The target was glutathione S-transferase from Perkinsus.

Target sequence: MVLKVHYFDALNRGEPIRLALAISGIKFEDVRIKPDDWPVKKAANVYPMNQLPVLEFEDGTMATQSTAILRYVGSLKPSIGLYPADILQRLRVDEMLGIVTDIHAKIGATVLMTDEAQKAAARKDLAEKTLPFYFTRIEKIMGGHKFSAGDSLTIADLDLVGVIEWLAAGVLTGIPADIIDGFPKLVTLRKLVGEVPAVSYWREKREVMPQ

Starting minibinder sequence: KKITRKEYEENEERLDNVFERLLLYFLRGKPLDVPELIKDLKEAVRNLGIELTPEAVELLSKEEYTEQDLKDVVGLVMDIFPYMSSPEFQKNVQ

Co-folded model of the target and the binder:
Amino acid sequence: MVLKVHYFDALNRGEPIRLALAISGIKFEDVRIKPDDWPVKKAANVYPMNQLPVLEFEDGTMATQSTAILRYVGSLKPSIGLYPADILQRLRVDEMLGIVTDIHAKIGATVLMTDEAQKAAARKDLAEKTLPFYFTRIEKIMGGHKFSAGDSLTIADLDLVGVIEWLAAGVLTGIPADIIDGFPKLVTLRKLVGEVPAVSYWREKREVMPQ
Amino acid sequence: KKITRKEYEENEERLDNVFERLLLYFLRGKPLDVPELIKDLKEAVRNLGIELTPEAVELLSKEEYTEQDLKDVVGLVMDIFPYMSSPEFQKNVQ
Repeated sequence: MVLKVHYFDALNRGEPIRLALAISGIKFEDVRIKPDDWPVKKAANVYPMNQLPVLEFEDGTMATQSTAILRYVGSLKPSIGLYPADILQRLRVDEMLGIVTDIHAKIGATVLMTDEAQKAAARKDLAEKTLPFYFTRIEKIMGGHKFSAGDSLTIADLDLVGVIEWLAAGVLTGIPADIIDGFPKLVTLRKLVGEVPAVSYWREKREVMPQ
Repeated sequence: KKITRKEYEENEERLDNVFERLLLYFLRGKPLDVPELIKDLKEAVRNLGIELTPEAVELLSKEEYTEQDLKDVVGLVMDIFPYMSSPEFQKNVQ
């Protein structure tokens, strides 16, 4: 009867899914995989693609891909409208989810680097050029709207704020934790999402994520 | 207190509706009939046999509700849902 969200004990790509469930009032178990346990679970092929996040259904079947899971969860309560039914509104949500995925890919490429000098240079380029490029363009897309995909809160905002919170946690060497401070619409969006009562309550009660 | 599966499901739906009205008020600016919302919440809690803390009883007894009071009501409903799903509560469902 209860959905299970499997992710690391971290915010990153898991937290938008948790927030979407909390906002929608959908019961779920927050299954957090410890770093020491992950190699064991990978060796045992516990998860379909040996990747997280995973949404597990009551019958034990599993869904993968964070944005697919977000779209599914955002559809479970149509009246809340986290993933809207209108096809033009969906286009804007899907567009922003794709942009956030591209941002994750750019950051992820630096995580995989083994040459420390190359990694430091790539992280500097992310911080000074690549991330500001994305954030500037996202603010232009937002225009006069408070939210990233229109006039209402959607899964796009949860996904985007997920990246913002990950960066703000200061866990990426070479990328300033305050990098978003130069982008006032994103600062405002971060605040608006955090002020949603279900979000603020979830964050207060979730037991601290070390990362 | 023992309740039937039907009573559980009806009052779960009632709580879902209470939560939805609160969130639509905060997320979409939809008008909220606060007296009706509190009445429905109190009815669901009573029908489920849920014991509230003294703080929750006081919250639900107010004559007028501030924005912070309504945020506190969101938190109360969010506490009720996992309790309803707990093994301890489920023992009461027939």

All structures and effects described here were predicted by a model, and none was tested experimentally.

## Round 1

Here Leu27→Phe/Phe81→Trp sharply lowered predicted binding, and the starting design remained the reference. Binder Leu27, in helix 1, had rested against target Val196, and binder Phe81, in helix 4, against target Lys27. The variant could not be placed reliably on the target. Both mutations added bulk and may have crowded the interface, but their effects could not be separated.

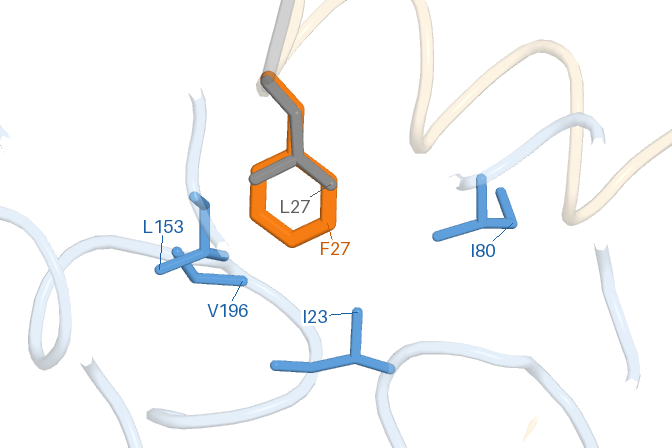
Leu27→Phe, with the old side chain in gray, the new one in orange, and target Ile23, Ile80, Leu153 and Val196 in blue. Each close-up shows one of several predicted models, with close polar atoms joined by dashes; the discussion ignores those that don't recur across predictions.

## Round 2

The Phe19→Tyr/Arg28→Ser substitutions in helix 1 reduced predicted affinity and were not retained. Binder Tyr19 kept the phenylalanine's contact with target Gly25, added packing against target Ile23, and hydrogen-bonded to the target backbone at Ala22 and Ile23. Binder Arg28 had hydrogen-bonded to the backbone of target Ile80 and lain against target Ser152, whereas the short serine made no stable contact. Losing the arginine may have outweighed the tyrosine's new bonds, although neither mutation was tested alone.

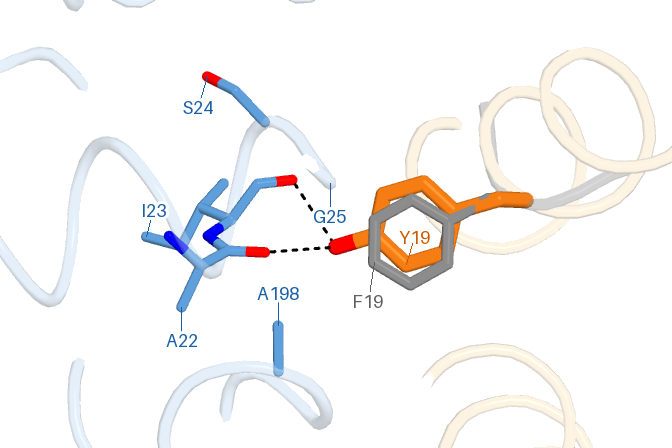
Phe19→Tyr beside target Ala22, Ile23, Ser24, Gly25 and Ala198.

## Round 3

According to the prediction, the Leu24→Lys/Phe81→Tyr variant bound far worse than the reference, and it was discarded. Binder Leu24, in helix 1, had grazed target Ser79 and Ile80, while binder Phe81 had lain against target Lys27. No dependable binding arrangement emerged for the variant. A charge near the target's nonpolar Ile80 could have been costly, but so could the added hydroxyl at binder position 81.

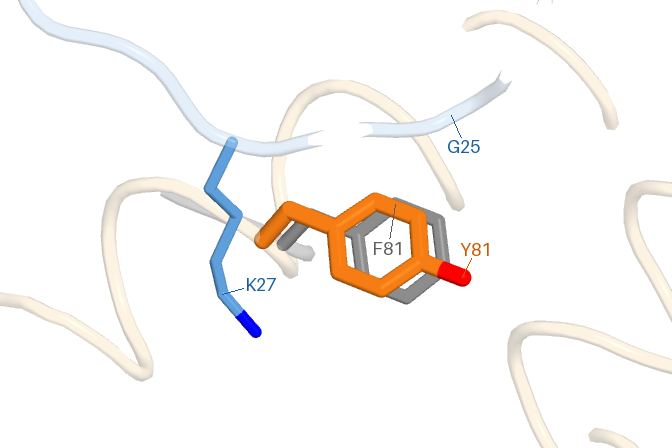
Phe81→Tyr with target Gly25 and Lys27.

## Round 4

When Leu24→Ile was tried, modelled binding held about steady, and the reference was kept. The binder's leucine had made glancing contact with target Ser79 and Ile80, and isoleucine settled more firmly against Ser79. The position apparently tolerated a different branching pattern when size and hydrophobicity were preserved.

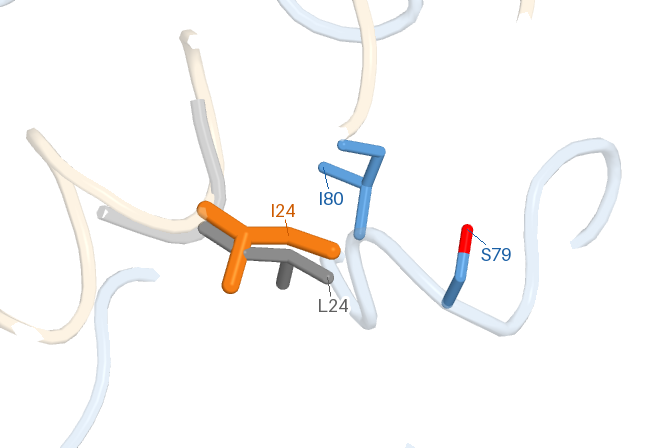
Leu24→Ile next to target Ser79 and Ile80.

## Round 5

Predicted binding after Leu27→Ile/Val77→Ile was better than that of the reference, and both mutations were carried forward. Binder Ile27 retained the contact with target Val196 and also reached target Leu153. Binder position 77, in helix 4, had no persistent target contact before or after. Elsewhere, binder Glu20 gained packing against target Ile80, and binder Phe81 against target Gly25. A closer hydrophobic fit at position 27 was plausible, but an indirect contribution from Ile77 could not be excluded.

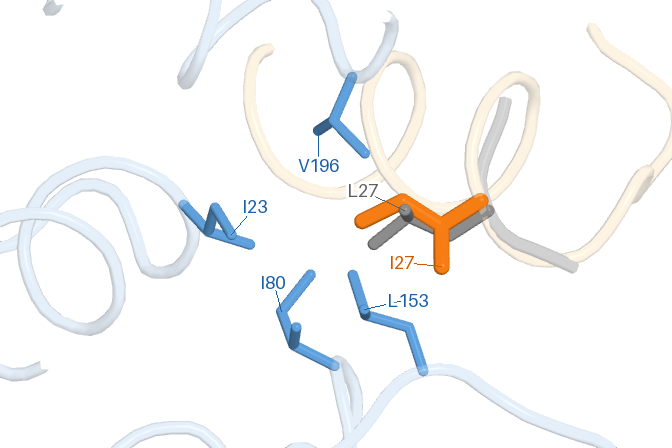
Leu27→Ile among target Ile23, Ile80, Leu153 and Val196.

## Round 6

Ile3→Val made no appreciable difference to how well the binder was predicted to bind, and it was not adopted. Neither side chain at this binder loop position engaged the target consistently. A salt bridge between binder Asp16 and target Lys77 disappeared without evident cost, suggesting that it contributed little.

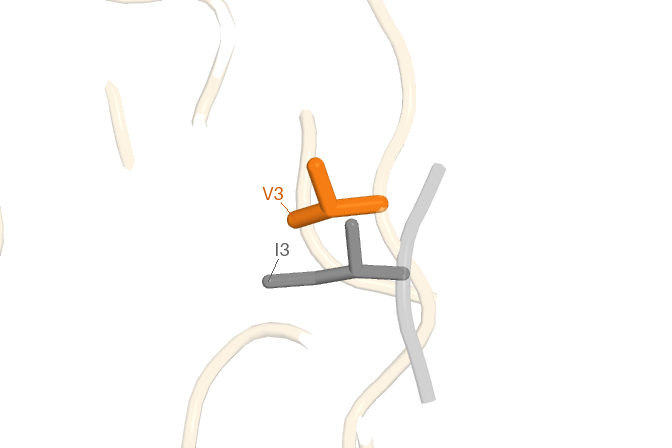
Ile3→Val, with no target residue near enough to be drawn.

## Round 7

Here Met78→Val greatly lowered computed binding, leaving the reference unchanged. Binder Met78, in helix 4, had nestled against target Ala198 and Tyr201, and with valine the model found no convincing placement for the binder. Valine is shorter, branches close to the backbone and is less favorable in helices, so it probably could not reproduce the fit of the long, flexible methionine.

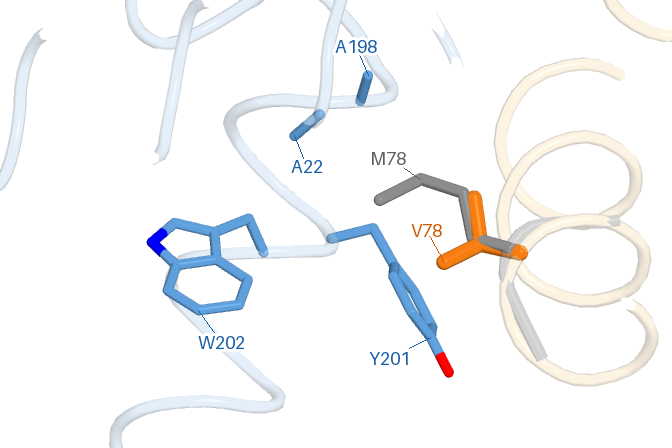
Met78→Val with target Ala22, Ala198, Tyr201 and Trp202.

## Round 8

The Asp16→His substitution in helix 1 was roughly neutral with respect to predicted affinity and was not retained. The aspartate's salt bridge with target Lys77 gave way to a hydrogen bond from histidine to the backbone of target Gly25, while binder Phe81 lost its contact with that glycine. Either the exchanges balanced out or these interactions carried little weight.

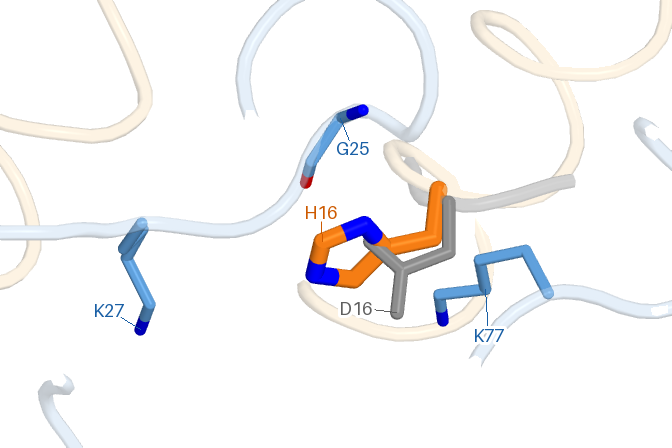
Asp16→His near target Gly25, Lys27 and Lys77.

## Round 9

According to the prediction, the Arg14→Ile variant bound better than the reference, which it replaced. Neither residue at this helix 1 position made lasting contact with the target. Elsewhere, binder Asp16 and Asp79 lost their salt bridges with target Lys77 and Lys205, respectively, and binder Glu20 lost its packing against target Ile80. The contacts did not explain the improvement.

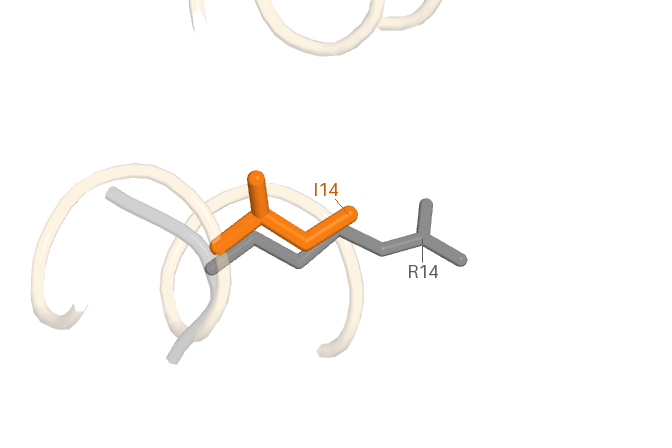
Arg14→Ile, with no target residue lying close enough to show.

## Round 10

When Met78→Tyr was tried, modelled binding dropped steeply, and methionine was kept. Tyrosine still met target Tyr201 but exchanged the contact with target Ala198 for one with Ala22, and binder Asp79 regained its salt bridge with target Lys205. Together with the valine result, this suggested that the site required methionine's slender, adaptable shape, which neither a short branch nor a rigid ring supplied.

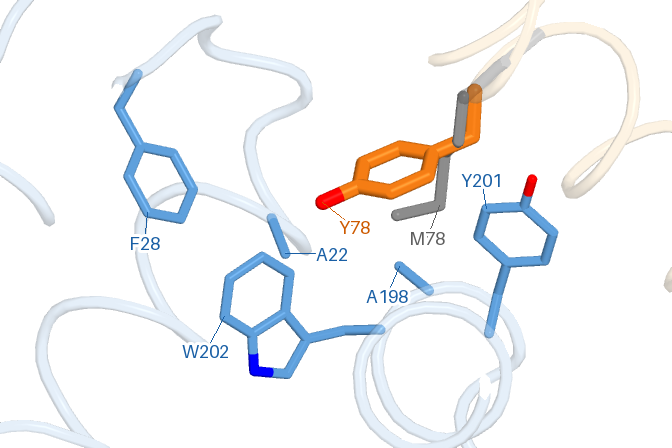
Met78→Tyr among target Ala22, Phe28, Ala198, Tyr201 and Trp202.

## Round 11

Predicted binding after Phe19→Met was far worse than that of the reference, and the mutation was rejected. Binder Phe19 had lain against target Gly25, which methionine only brushed. Because glycine has no side chain, it leaves the backbone accessible, and a flat aromatic ring probably covered that surface better than a narrow, flexible chain.

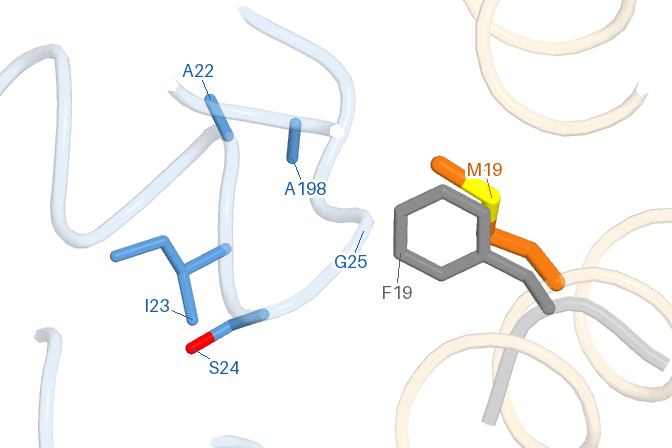
Phe19→Met facing target Ala22, Ile23, Ser24, Gly25 and Ala198.

## Round 12

Gly75→Leu, in helix 4, made the binder bind far worse in the model and was not carried forward. Glycine had only skimmed target Tyr201. Leucine pressed against that residue, and a backbone hydrogen bond appeared between binder Met78 and the same tyrosine. These added contacts did not account for the loss, although the extra bulk may have disturbed how the helix sat on the target.

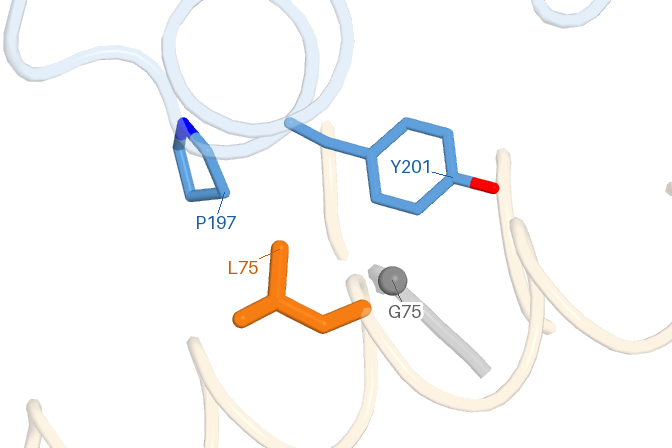
Gly75→Leu beside target Pro197 and Tyr201.

## Round 13

Here Phe26→Ile markedly lowered predicted binding, so the reference stood. Binder Phe26, in helix 1, had rested on target Pro197, and the variant's position on the target was uncertain. Aromatic faces pair favorably with proline rings, and the result suggested that hydrophobicity alone could not replace this interaction.

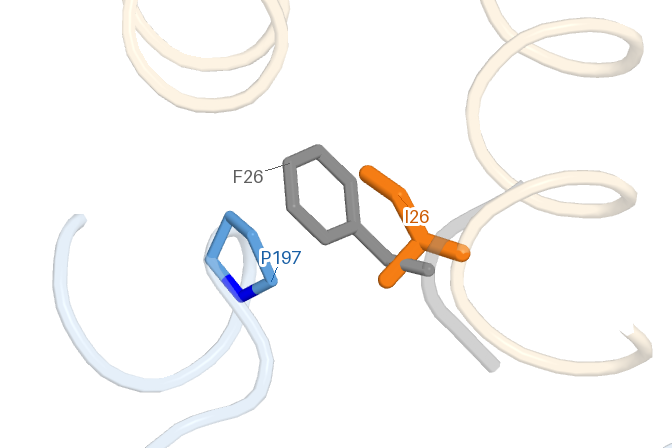
Phe26→Ile with target Pro197.

## Round 14

The Asp79→Val substitution in helix 4 reduced computed affinity and was set aside. Binder Asp79 had both packed against target Tyr201 and hydrogen-bonded to it. Valine preserved the packing, but its side chain cannot form hydrogen bonds, which pointed to the missing polar interaction as the likely cost.

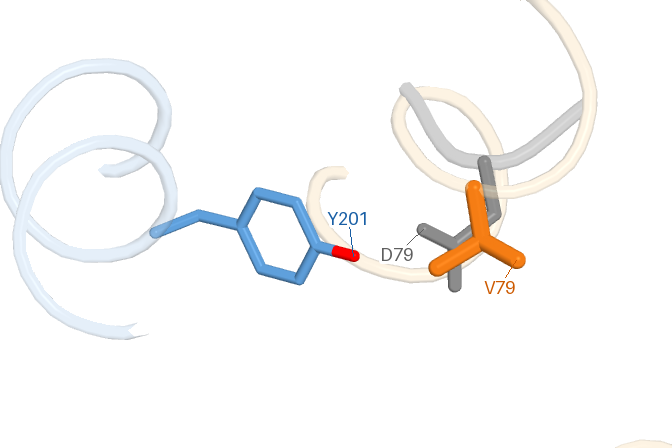
Asp79→Val next to target Tyr201.

## Round 15

According to the prediction, the Glu20→Ala/Phe81→Met variant bound about as well as the reference, which was retained. In helix 1, alanine gave up the glutamate's hydrogen bond to target Ser79 and only lightly touched target Ser79 and Ile80. Binder Met81 lay against target Lys27 as phenylalanine had. Salt bridges returned between binder Asp16 and target Lys77, and between binder Asp79 and target Lys205. Both positions seemed to tolerate these replacements, although opposing effects could have cancelled.

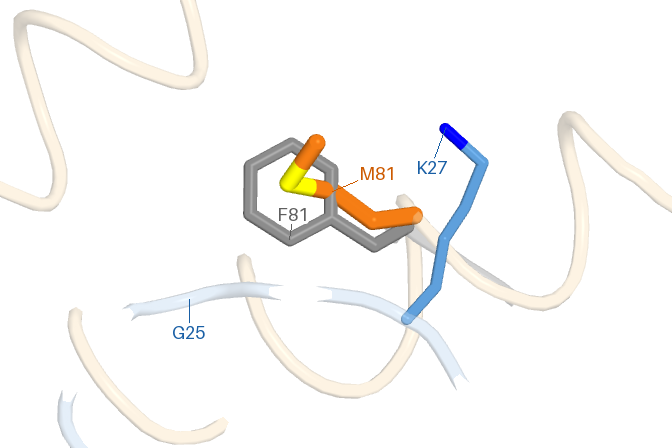
Phe81→Met alongside target Gly25 and Lys27.

## Round 16

When Leu23→Thr was tried, modelled binding rose, and the variant became the reference. Binder Leu23, in helix 1, had been only loosely in touch with target Ile23, Ile80, Val196 and Ala198. Threonine fitted against target Ile23 and Ile80 and hydrogen-bonded to the backbone of the former, while binder Glu20 regained packing against the latter. Threonine probably suited the site because it offered a methyl group to the hydrophobic side chains and a hydroxyl to the nearby backbone.

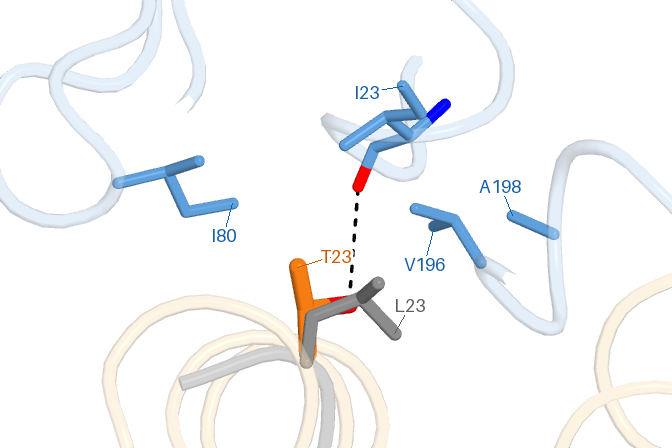
Leu23→Thr among target Ile23, Ile80, Val196 and Ala198.

## Round 17

Predicted binding after Phe26→Val/Arg28→Leu was far worse than that of the reference, and neither mutation was kept. Binder Phe26 had covered target Pro197, and binder Arg28 had hydrogen-bonded to the target backbone at Ile80, Gly81 and Leu153. The variant, lacking both the ring and the arginine's hydrogen-bond donors, yielded no reliable complex. This agreed with rounds 2 and 13, but the loss could not be apportioned between the mutations.

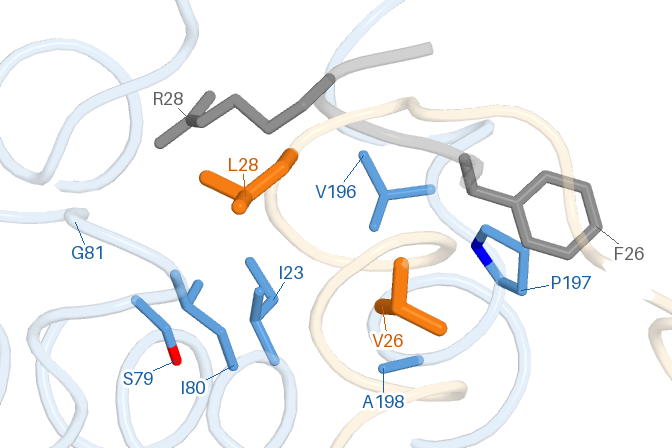
The Phe26→Val/Arg28→Leu variant superimposed on the reference pose, with target residues including Ile80, Gly81, Val196 and Pro197.

## Final design

The best design came from round 16 and carried Arg14→Ile/Leu23→Thr/Leu27→Ile/Val77→Ile. It was predicted to bind far better than the starting design, and its interface was modelled with confidence.

Final sequence: KKITRKEYEENEEILDNVFERLTLYFIRGKPLDVPELIKDLKEAVRNLGIELTPEAVELLSKEEYTEQDLKDVVGLIMDIFPYMSSPEFQKNVQ

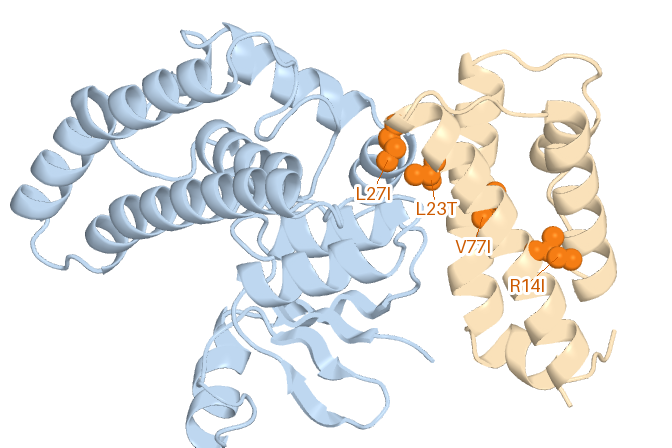
The final complex, with the target in pale blue, the binder in pale orange, and side chains that differ from the start as orange spheres.

## What the predictions favored

Binder helices 1 and 4 carried the interface. On helix 1, the predictions favored aromatic rings at position 19, against target Ser24 and Gly25, and at position 26, against target Pro197. Position 23 benefited from threonine, which combined hydrophobic packing with a hydrogen bond to the target backbone. Isoleucine at 27, against target Leu153 and Val196, and arginine at 28, bonded to the backbone of target loops, also appeared favorable, although both were examined only through paired mutations.

On helix 4, the predictions favored flexible methionine at 78, against target Ala198, Tyr201 and Trp202, along with glycine at 75 and a hydrogen-bonding aspartate at 79, both near target Tyr201. Binder positions 16, 20, 24 and 81 accepted some replacements, and Ile14 helped without any steady contact of its own.

The predictions argued against removing the rings at binder positions 19 and 26, placing a short branched or aromatic residue at 78, adding bulk at 75, or making 79 nonpolar. Enlarging 27 and 81 together, or combining lysine at 24 with tyrosine at 81, was also strongly disfavored. Extra contacts and salt bridges did not reliably improve predicted binding, which appeared to depend more on matching each side chain's shape and polarity to the local target surface.